# A three-helix minibinder against dephospho-CoA kinase

The target is dephospho-CoA kinase from Dechloromonas aromatica, the enzyme that completes coenzyme A synthesis.

Target sequence: MSCFVVGLTGGIGSGKSTVADLFVEQGAGLVDTDAIAHELTAAGGAAMPALIAEFGALVATADGAMDRAVMRRQVFADPSARVRLEGILHPLIRQLSAERCRAAASPYVILAVPLLVESGTYRERCDRIVVVDCPESLQIERVMARNGMSADEVKAIMAAQATRQQRLAAANDVVVNDADQAKLYAQVSALHLQYLKLSAEKVKASC

Starting binder, 91 residues: PSEAERRYMTLQAHYRVLQVLEREAERVKNDRVRRILLGLVEKAMEILLAGLINNDKDPFDVEAFARGIKPRIEEILYRYFHGGGNFSDLD

Predicted starting complex, target first:
């Protein structure tokens, strides 16, 4: 039974994906609503029959995925197209994310939501929030190397995010990612054991 | 108008500005500068669409990203058409 939810966040380039992978390697489930949205609209995705029926075959690529350029042109030109797109996708994302939490065999679930702290929407849904903390210079270096972005582009994205202080203030737990992989693994392992204990305590409390 | 309608109108306004910037970027003859500009426009347009697709995204945070990237695009366009051709800082 997987009713204990750990929200995972951090700034761009902090190593959120690496930390999520380490939790999953130790047995955590993972639910990521952006990944769900991409799955639903990928080739063979569960939303594609409804999208094609509603918008016509031209909203699908040759491979059967949603053609994102075609779709954004329609929905930003026509408010009724926006309502139809939202009416298909929002219920499916909500439904699939809830099903995955319930169906997970894991003792707890990592909920990976972009901009978790910035949004505020998901804070109440999480039993705990873990923040991946990383020096800004290392964040900039990583994103430049990984994405081919300039330092100015990375700084612009970081300026739009919650500050490091705001993220830390929202955190129940902090994982420091300063490029030491053994240290990172040790921190995740310690939190994993704590989350197993907290999950068991939550199950007992819901008698 | 409802909260959902105001959110949509805000995202739509940003999309229209990005369409103009896209047309301006397409006029850039330097292939590397043009690719960088069109890449920034594409990233911003994808964030706007993602804000409609996933209701769990905060529209303020989507708008903040679009605001951060638009002045960057405008600065590069201005430098290209008025300031000459040194863009080494883009690397």
């Amino acid at each position: 039974m997987s009713c204990f939810v750990v929200g995972l966040t951090g700034g761009i380039g902090s190593g959120k994906s690496t930390v999520a992978d380490l939790f999953v390697e130790q047995g955590a489930g993972l639910v990521d609503t952006d990944a769900i949205a991409h799955e639903l609209t990928a080739a063979g995705g569960a939303a594609m029959p409804a999208l094609i029926a509603e918008f016509g075959a031209l909203v699908a690529t040759a491979d059967g995925a949603m053609d994102r350029a075609v779709m954004r042109r329609q929905v930003f030109a026509d408010p009724s197209a926006r309502v139809r797109l939202e009416g298909i996708l929002h219920p499916l994302i909500r439904q699939l994310s809830a099903e995955r939490c319930r169906a997970a065999a894991s003792p707890y679930v990592i909920l990976a939501v972009p901009l978790l702290v910035e949004s505020g929407t998901y804070r109440e849904r999480c039993d705990r929030i873990v923040v991946v903390d990383c020096p800004e210079s290392l964040q900039i270096e990583r994103v430049m190397a990984r994405n081919g972005m300039s330092a100015d582009e990375v700084k612009a994205i970081m300026a739009a995010q919650a500050t490091r202080q705001q993220r830390l203030a929202a955190a129940n737990d902090v994982v420091v990612n300063d490029a030491d992989q053994a240290k990172l693994y040790a921190q995740v392992s310690a939190l994993h054991l704590q989350y197993l204990k907290l999950s068991a305590e939550k199950v007992k409390a819901s008698c | 108008p409802s909260e959902a309608e105001r959110r949509y109108m805000t995202l739509q306004a940003h999309y229209r500005v990005l369409q103009v910037l896209e047309r301006e970027a397409e006029r850039v003859k330097n292939d590397r500068v043009r690719r960088i500009l069109l890449g920034l426009v594409e990233k911003a347009m994808e964030i706007l669409l993602a804000g409609l697709i996933n209701n769990d995204k905060d529209p303020f945070d989507v708008e903040a990203f679009a605001r951060g990237i638009k002045p960057r695009i405008e600065e590069i366009l201005y430098r290209y058409f008025h300031g000459g051709g040194n863009f080494s800082d883009l690397d």

The site includes a largely helical stretch of the target bearing Arg68, Arg72, Phe76 and His90, which meets binder helices 1 and 2. The binder's following loop and helix 3 reach toward target Asp34, Tyr122 and Ile157. All structures here are computer models, and the effects on binding are predicted from them rather than measured.

## The loop and its neighboring helices

Trial 1 makes Asp56Lys, Phe60Ala and Glu63Val in the starting binder. Loop residue Asp56 hydrogen-bonds to target Tyr122; the other two, on helix 3, have no lasting contact. The predicted outcome for binding is essentially no change, so the start remains the current lead. Lys56 keeps the hydrogen bond but sits near positive target Arg94, while Ala60 meets target Ile157 and Gln161. Gains and costs may cancel.

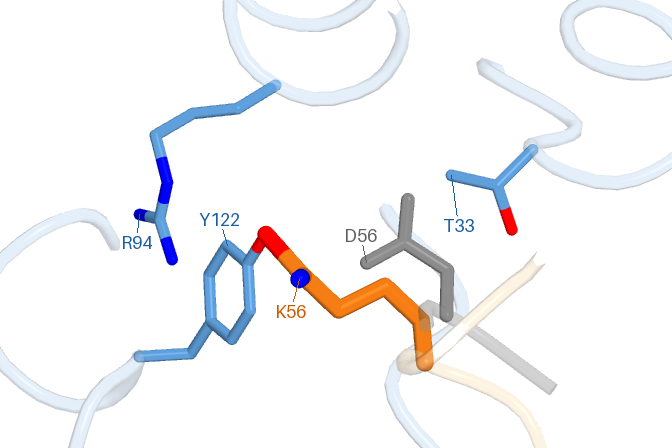
Asp56Lys beside target Thr33, Arg94 and Tyr122, with the old side chain gray, the new one orange and target residues blue. In every panel, a dashed line is a polar contact in that particular model; a bond that most other predictions lack is treated as absent in the text.

Trial 2 combines Gln12Phe on helix 1 with Asn55Ser in the loop. Gln12 lies against target Phe76 and hydrogen-bonds to its backbone, and Asn55 touches target His90. When the pair enters the current lead, predicted binding declines sharply. No reliable bound arrangement emerges. Phenylalanine cannot make glutamine's side-chain hydrogen bond, but either substitution could be responsible.

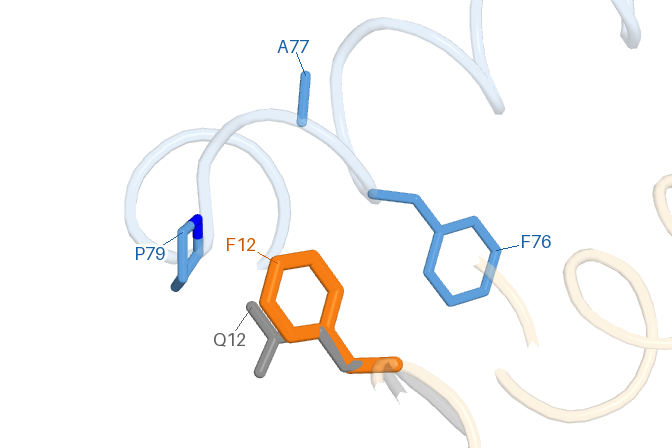
Gln12Phe, overlaid near target Phe76, Ala77 and Pro79.

Trial 3 pairs Glu42Asp on helix 2 with Phe60Ala. Glu42 forms a salt bridge with target Arg72, while Phe60 has no regular partner. The predicted effect is favorable, and this becomes the current lead. Asp42 keeps the bridge, Ala60 fits against target Ile12 and Gln161, and binder Asp56 and Asp58 pair with target Arg125 and Lys16, respectively. The smaller side chains may let the loop settle differently.

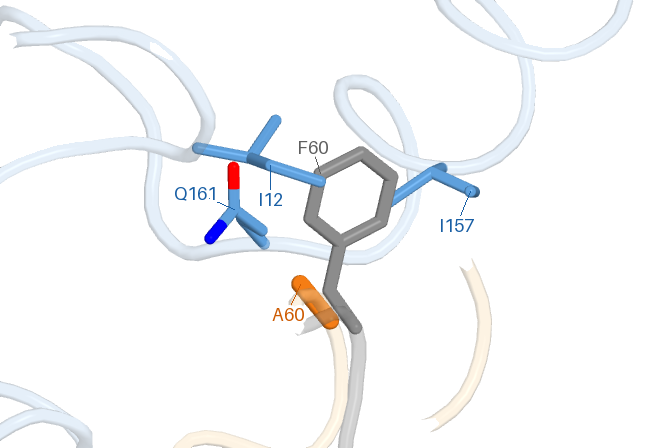
Phe60Ala, overlaid near target Ile12, Ile157 and Gln161.

Trial 4 introduces Asp56Lys with Phe65Glu and Pro71Asn on helix 3. Asp56 contacts target Thr33 and Arg125, Phe65 grazes target Asn147, and Pro71 makes no lasting contact. Predicted affinity improves, and all three are carried forward. Asn71 hydrogen-bonds to target Glu153 and the Gly148 backbone. Lys56 bonds to target Tyr122 despite the nearby positive Arg125, and Glu65 stays peripheral. The new bonds and the removal of a helical proline plausibly help, though no substitution is isolated.

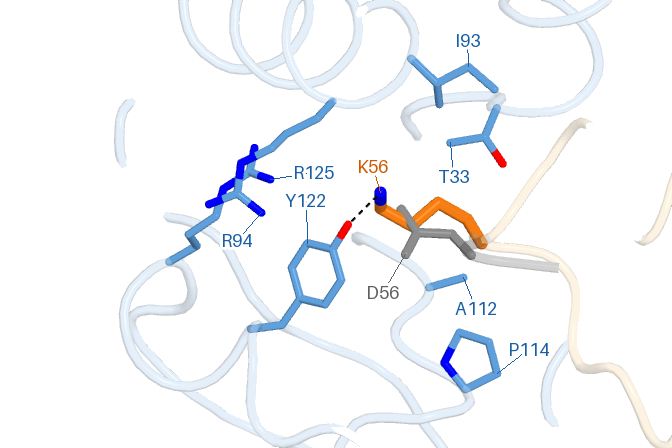
Asp56Lys among target residues including Thr33, Tyr122 and Arg125.

## The Phe76 patch and the charged contacts

Trial 5 tests Tyr8Trp and Gln12Arg on helix 1 with Glu46Asn on helix 2. Tyr8 and Gln12 rest on target Phe76 and bond to the target backbone at Val75 and Phe76, respectively; Glu46 pairs with target Arg68. The result is predicted to bind about as tightly as the current lead, which stays. Trp8 and Arg12 preserve the backbone bonds, suggesting that other donors can serve. Asn46 trades the salt bridge for a hydrogen bond to target Arg72.

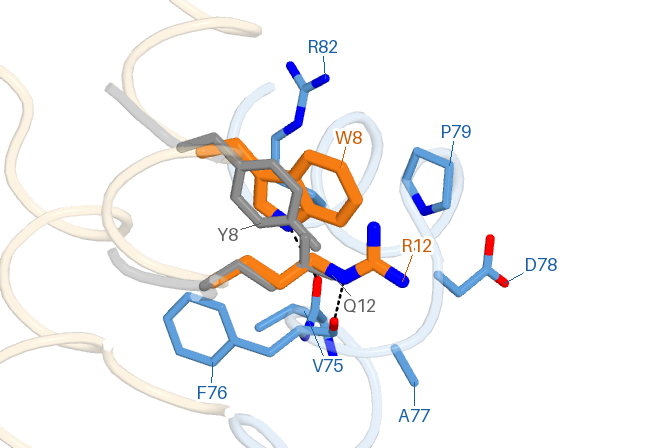
Tyr8Trp and Gln12Arg beside target Val75, Phe76, Pro79 and Arg82.

Trial 6 makes Asp58Phe in the loop and Asp61Glu on helix 3. Both aspartates pair with target Lys16, and Asp61 also with target Arg146. According to the prediction, the changes make the binder worse at holding the target. Glu61 keeps both bridges, whereas Phe58 spreads over target Thr9, Lys16 and Ala112 through Pro114. That added surface apparently fails to repay the lost charge.

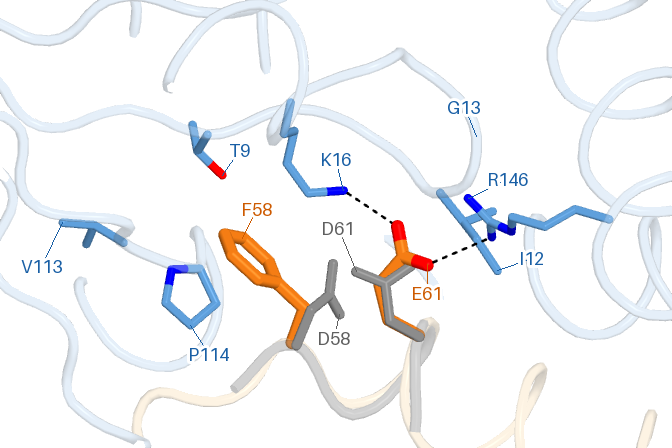
Asp58Phe and Asp61Glu near target Ile12, Lys16, Pro114 and Arg146.

Trial 7 combines Glu46Asn and Glu63Val. Glu46 pairs with target Arg68, and Glu63 now lies against target Ile157. The predicted outcome is a loss. Asn46 again bonds to target Arg72, but Val63 scarcely reaches Ile157, and binder Asp58 loses its bridge to target Lys16. Each substitution was tolerated in another combination, so the cost seems to depend on context.

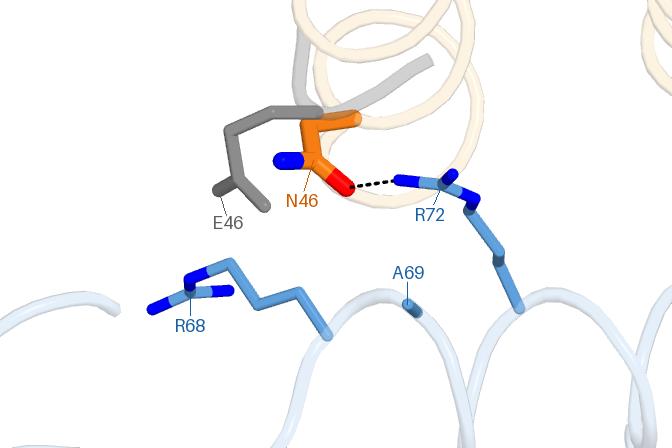
Glu46Asn beside target Arg68, Ala69 and Arg72.

Trial 8 makes Tyr8Ile and, at the end of helix 2, Ile53Leu. Tyr8 contacts target Val75, Phe76, Pro79 and Arg82; Ile53 touches target Leu89 and bonds through its backbone to target His90. With these substitutions, predicted binding declines steeply. Ile8 loses Val75 and Phe76, and binder Gln12 also releases Phe76. Leu53 finds nonpolar neighbors but loses the His90 bond. Losing anchors on both helices probably explains the drop.

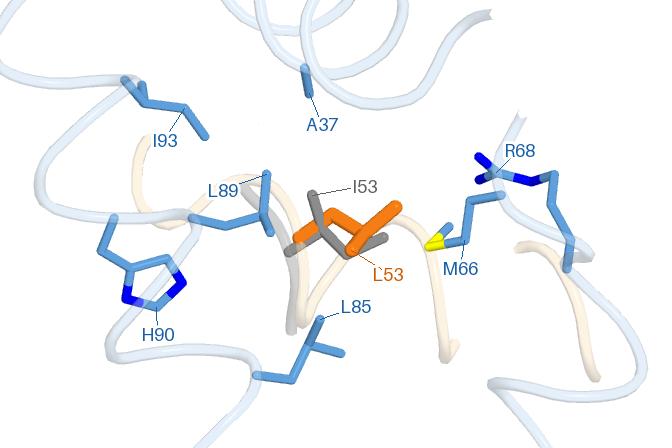
Ile53Leu among target residues including Met66, Leu85, Leu89 and His90.

Trial 9 brings together Arg7Met, Leu49Asp and Lys57Tyr. Arg7 on helix 1 has no regular partner, Leu49 on helix 2 lies along target Arg68 and Arg72, and loop residue Lys57 pairs with target Asp34. The predicted effect is strongly detrimental. Asp49 bridges to target Arg72 while binder Asp42 loses that pairing, and Tyr57 leaves Asp34 for target Leu8, Thr9 and their neighbors. The new contacts seem poor replacements for leucine's packing and lysine's charge.

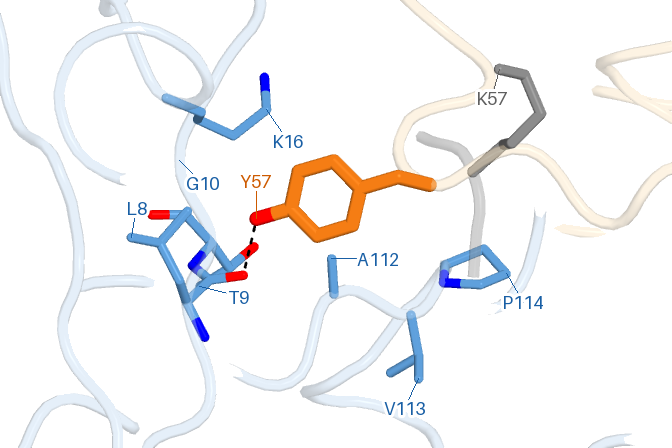
Lys57Tyr near target Leu8, Thr9, Lys16, Ala112 and Val113.

Trial 10 alters helix 1 with Glu5Trp, Tyr15Ile and Arg16Val. Glu5 brushes target Arg82, Tyr15 rests on target Arg72 and Phe76, and Arg16 has no consistent contact. Predicted affinity falls far below that of the current lead. The binder cannot be placed reliably, so contacts offer no explanation. Losing the aromatic ring may matter, as may adding beta-branched residues, which suit helices poorly.

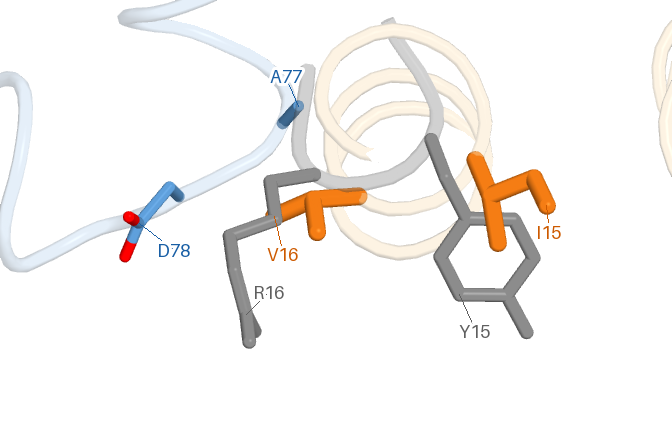
Tyr15Ile and Arg16Val, overlaid near target Ala77 and Asp78.

Trial 11 tests Glu46Tyr, Lys57Tyr and Glu65Leu. Glu46 and Lys57 form salt bridges with target Arg68 and Asp34, respectively, and Glu65 just reaches target Asn147. The result is predicted to be a much looser binder. It shifts on the target: Tyr46 still touches Arg68, while Tyr57 and Leu65 meet target Ile12. Both bridges disappear, along with that from binder Asp58 to target Lys16, making lost charge pairing a likely cause.

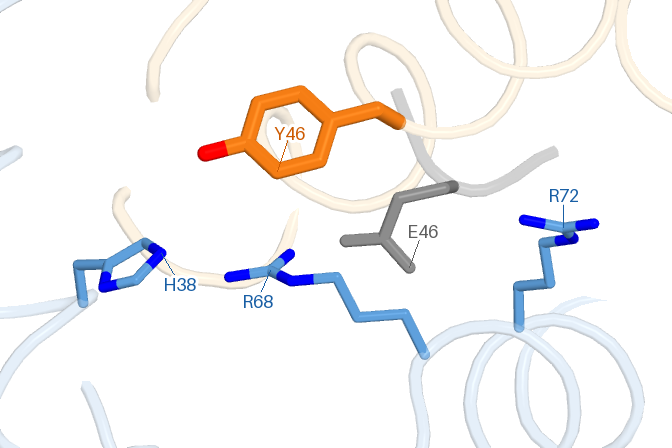
Glu46Tyr beside target His38, Arg68 and Arg72.

## The faces of helices 2 and 3

Trial 12 makes Leu48Gly and Ala60Ser. Leu48 on helix 2 leans on target Phe76, and Ala60 on target Ile12 and Gln161. According to the prediction, the binder holds the target less well. Ser60 keeps its contacts and adds a hydrogen bond to Gln161, but Gly48 hardly reaches Phe76. Glycine is the likelier cause, since it removes packing and can loosen a helix.

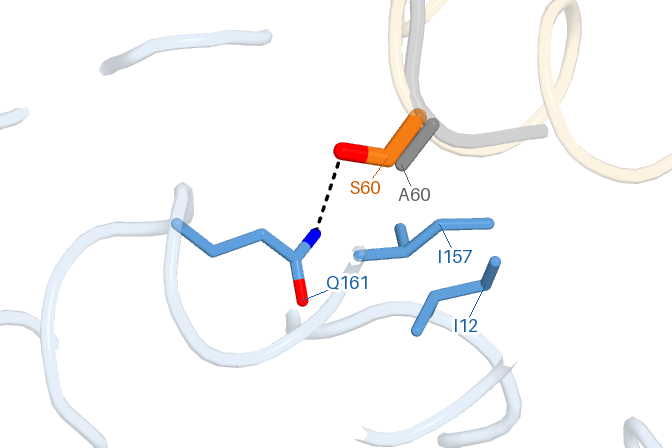
Ala60Ser beside target Ile12, Ile157 and Gln161.

Trial 13 pairs Gln12Ile with Ile53Asn. Gln12 bonds to the backbone of target Phe76, and Ile53 contacts target Leu89 and His90. The predicted outcome is a large loss, with no dependable model of the complex. One substitution removes a hydrogen-bond donor and the other makes a nonpolar contact polar; either might disrupt docking.

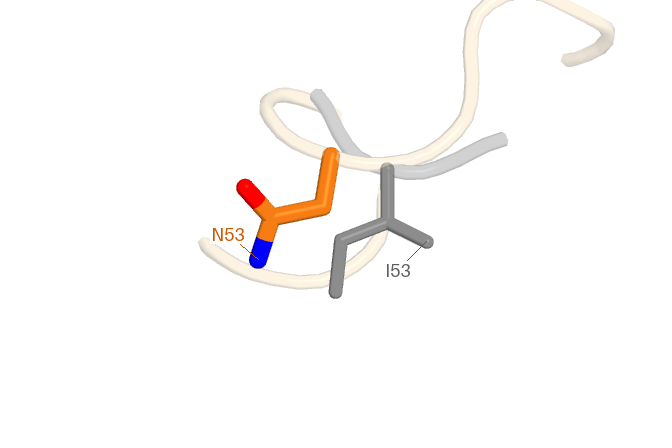
Ile53Asn in overlay, with no target residue near enough to draw.

Trial 14 introduces Leu49Trp and Arg67Val. Leu49 lies along target Arg68 and Arg72, while Arg67 on helix 3 touches target Met149 and pairs with target Glu153. When these enter the current lead, predicted binding holds roughly steady, and neither is kept. Trp49 additionally reaches target Met66, Met71, Val75 and Leu85, while Val67 retains only Met149. Losing the Glu153 bridge and the binder's backbone bonds to target His90 may offset the extra packing.

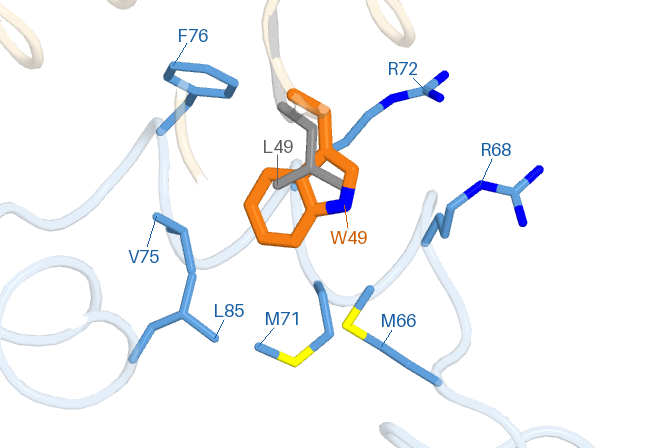
Leu49Trp among target Met66, Arg68, Met71, Arg72, Val75, Phe76 and Leu85.

Trial 15 combines Glu46Asn and Arg67Thr, replacing the salt-bridge partners of target Arg68 and Glu153. The predicted effect is slightly favorable, and both are carried forward. Asn46 touches Arg68 and bonds to target Arg72, and Thr67 stays on target Met149. Binder Leu49 and Ile53 gain target Met71 and Met66. The contacts do not clearly explain the small gain, and Glu46Asn also appears in neutral and unfavorable combinations.

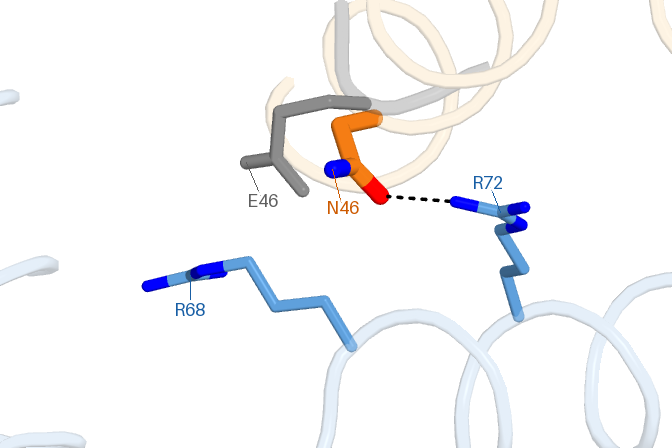
Glu46Asn beside target Arg68 and Arg72.

## The whole interface

The best design overall comes from trial 15 and carries Glu42Asp, Glu46Asn, Asp56Lys, Phe60Ala, Phe65Glu, Arg67Thr and Pro71Asn. It is predicted to bind far better than the start, with a confidently modelled interface.

Final sequence: PSEAERRYMTLQAHYRVLQVLEREAERVKNDRVRRILLGLVDKAMNILLAGLINNKKDPADVEAEATGIKNRIEEILYRYFHGGGNFSDLD

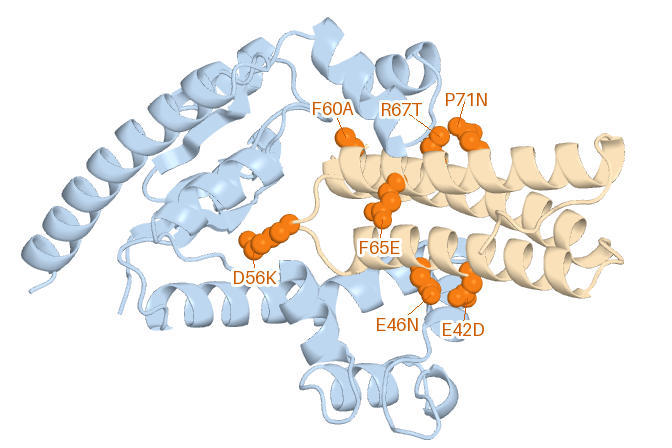
The final complex, with the target pale blue, the binder pale orange and side chains that differ from the start as orange spheres.

The predictions favor surrounding target Phe76 with aromatic and aliphatic side chains at binder positions 8, 11, 15, 48 and 52. Positions 8 and 12 appear to need hydrogen-bond donors for the target backbone: tyrosine and glutamine serve, as do tryptophan and arginine. Helix 2 suits a sizable nonpolar residue at 49, isoleucine at 53, and aspartate at 42 and asparagine at 46 facing target Arg72.

In the loop and helix 3, the predictions favor lysine at binder position 57 for target Asp34, acids at 58 and 61 for target Lys16, a small residue at 60, and asparagine at 71 for target Gly148 and Glu153. The salt bridges from binder positions 46 and 67 appear dispensable.

They disfavor designs that remove the donors at binder positions 8 or 12, lose packing at 15 or 48, make 49 or 53 polar, or replace the charges at 57 or 58 with aromatic rings. Because every trial changes several residues, each positional preference remains an inference.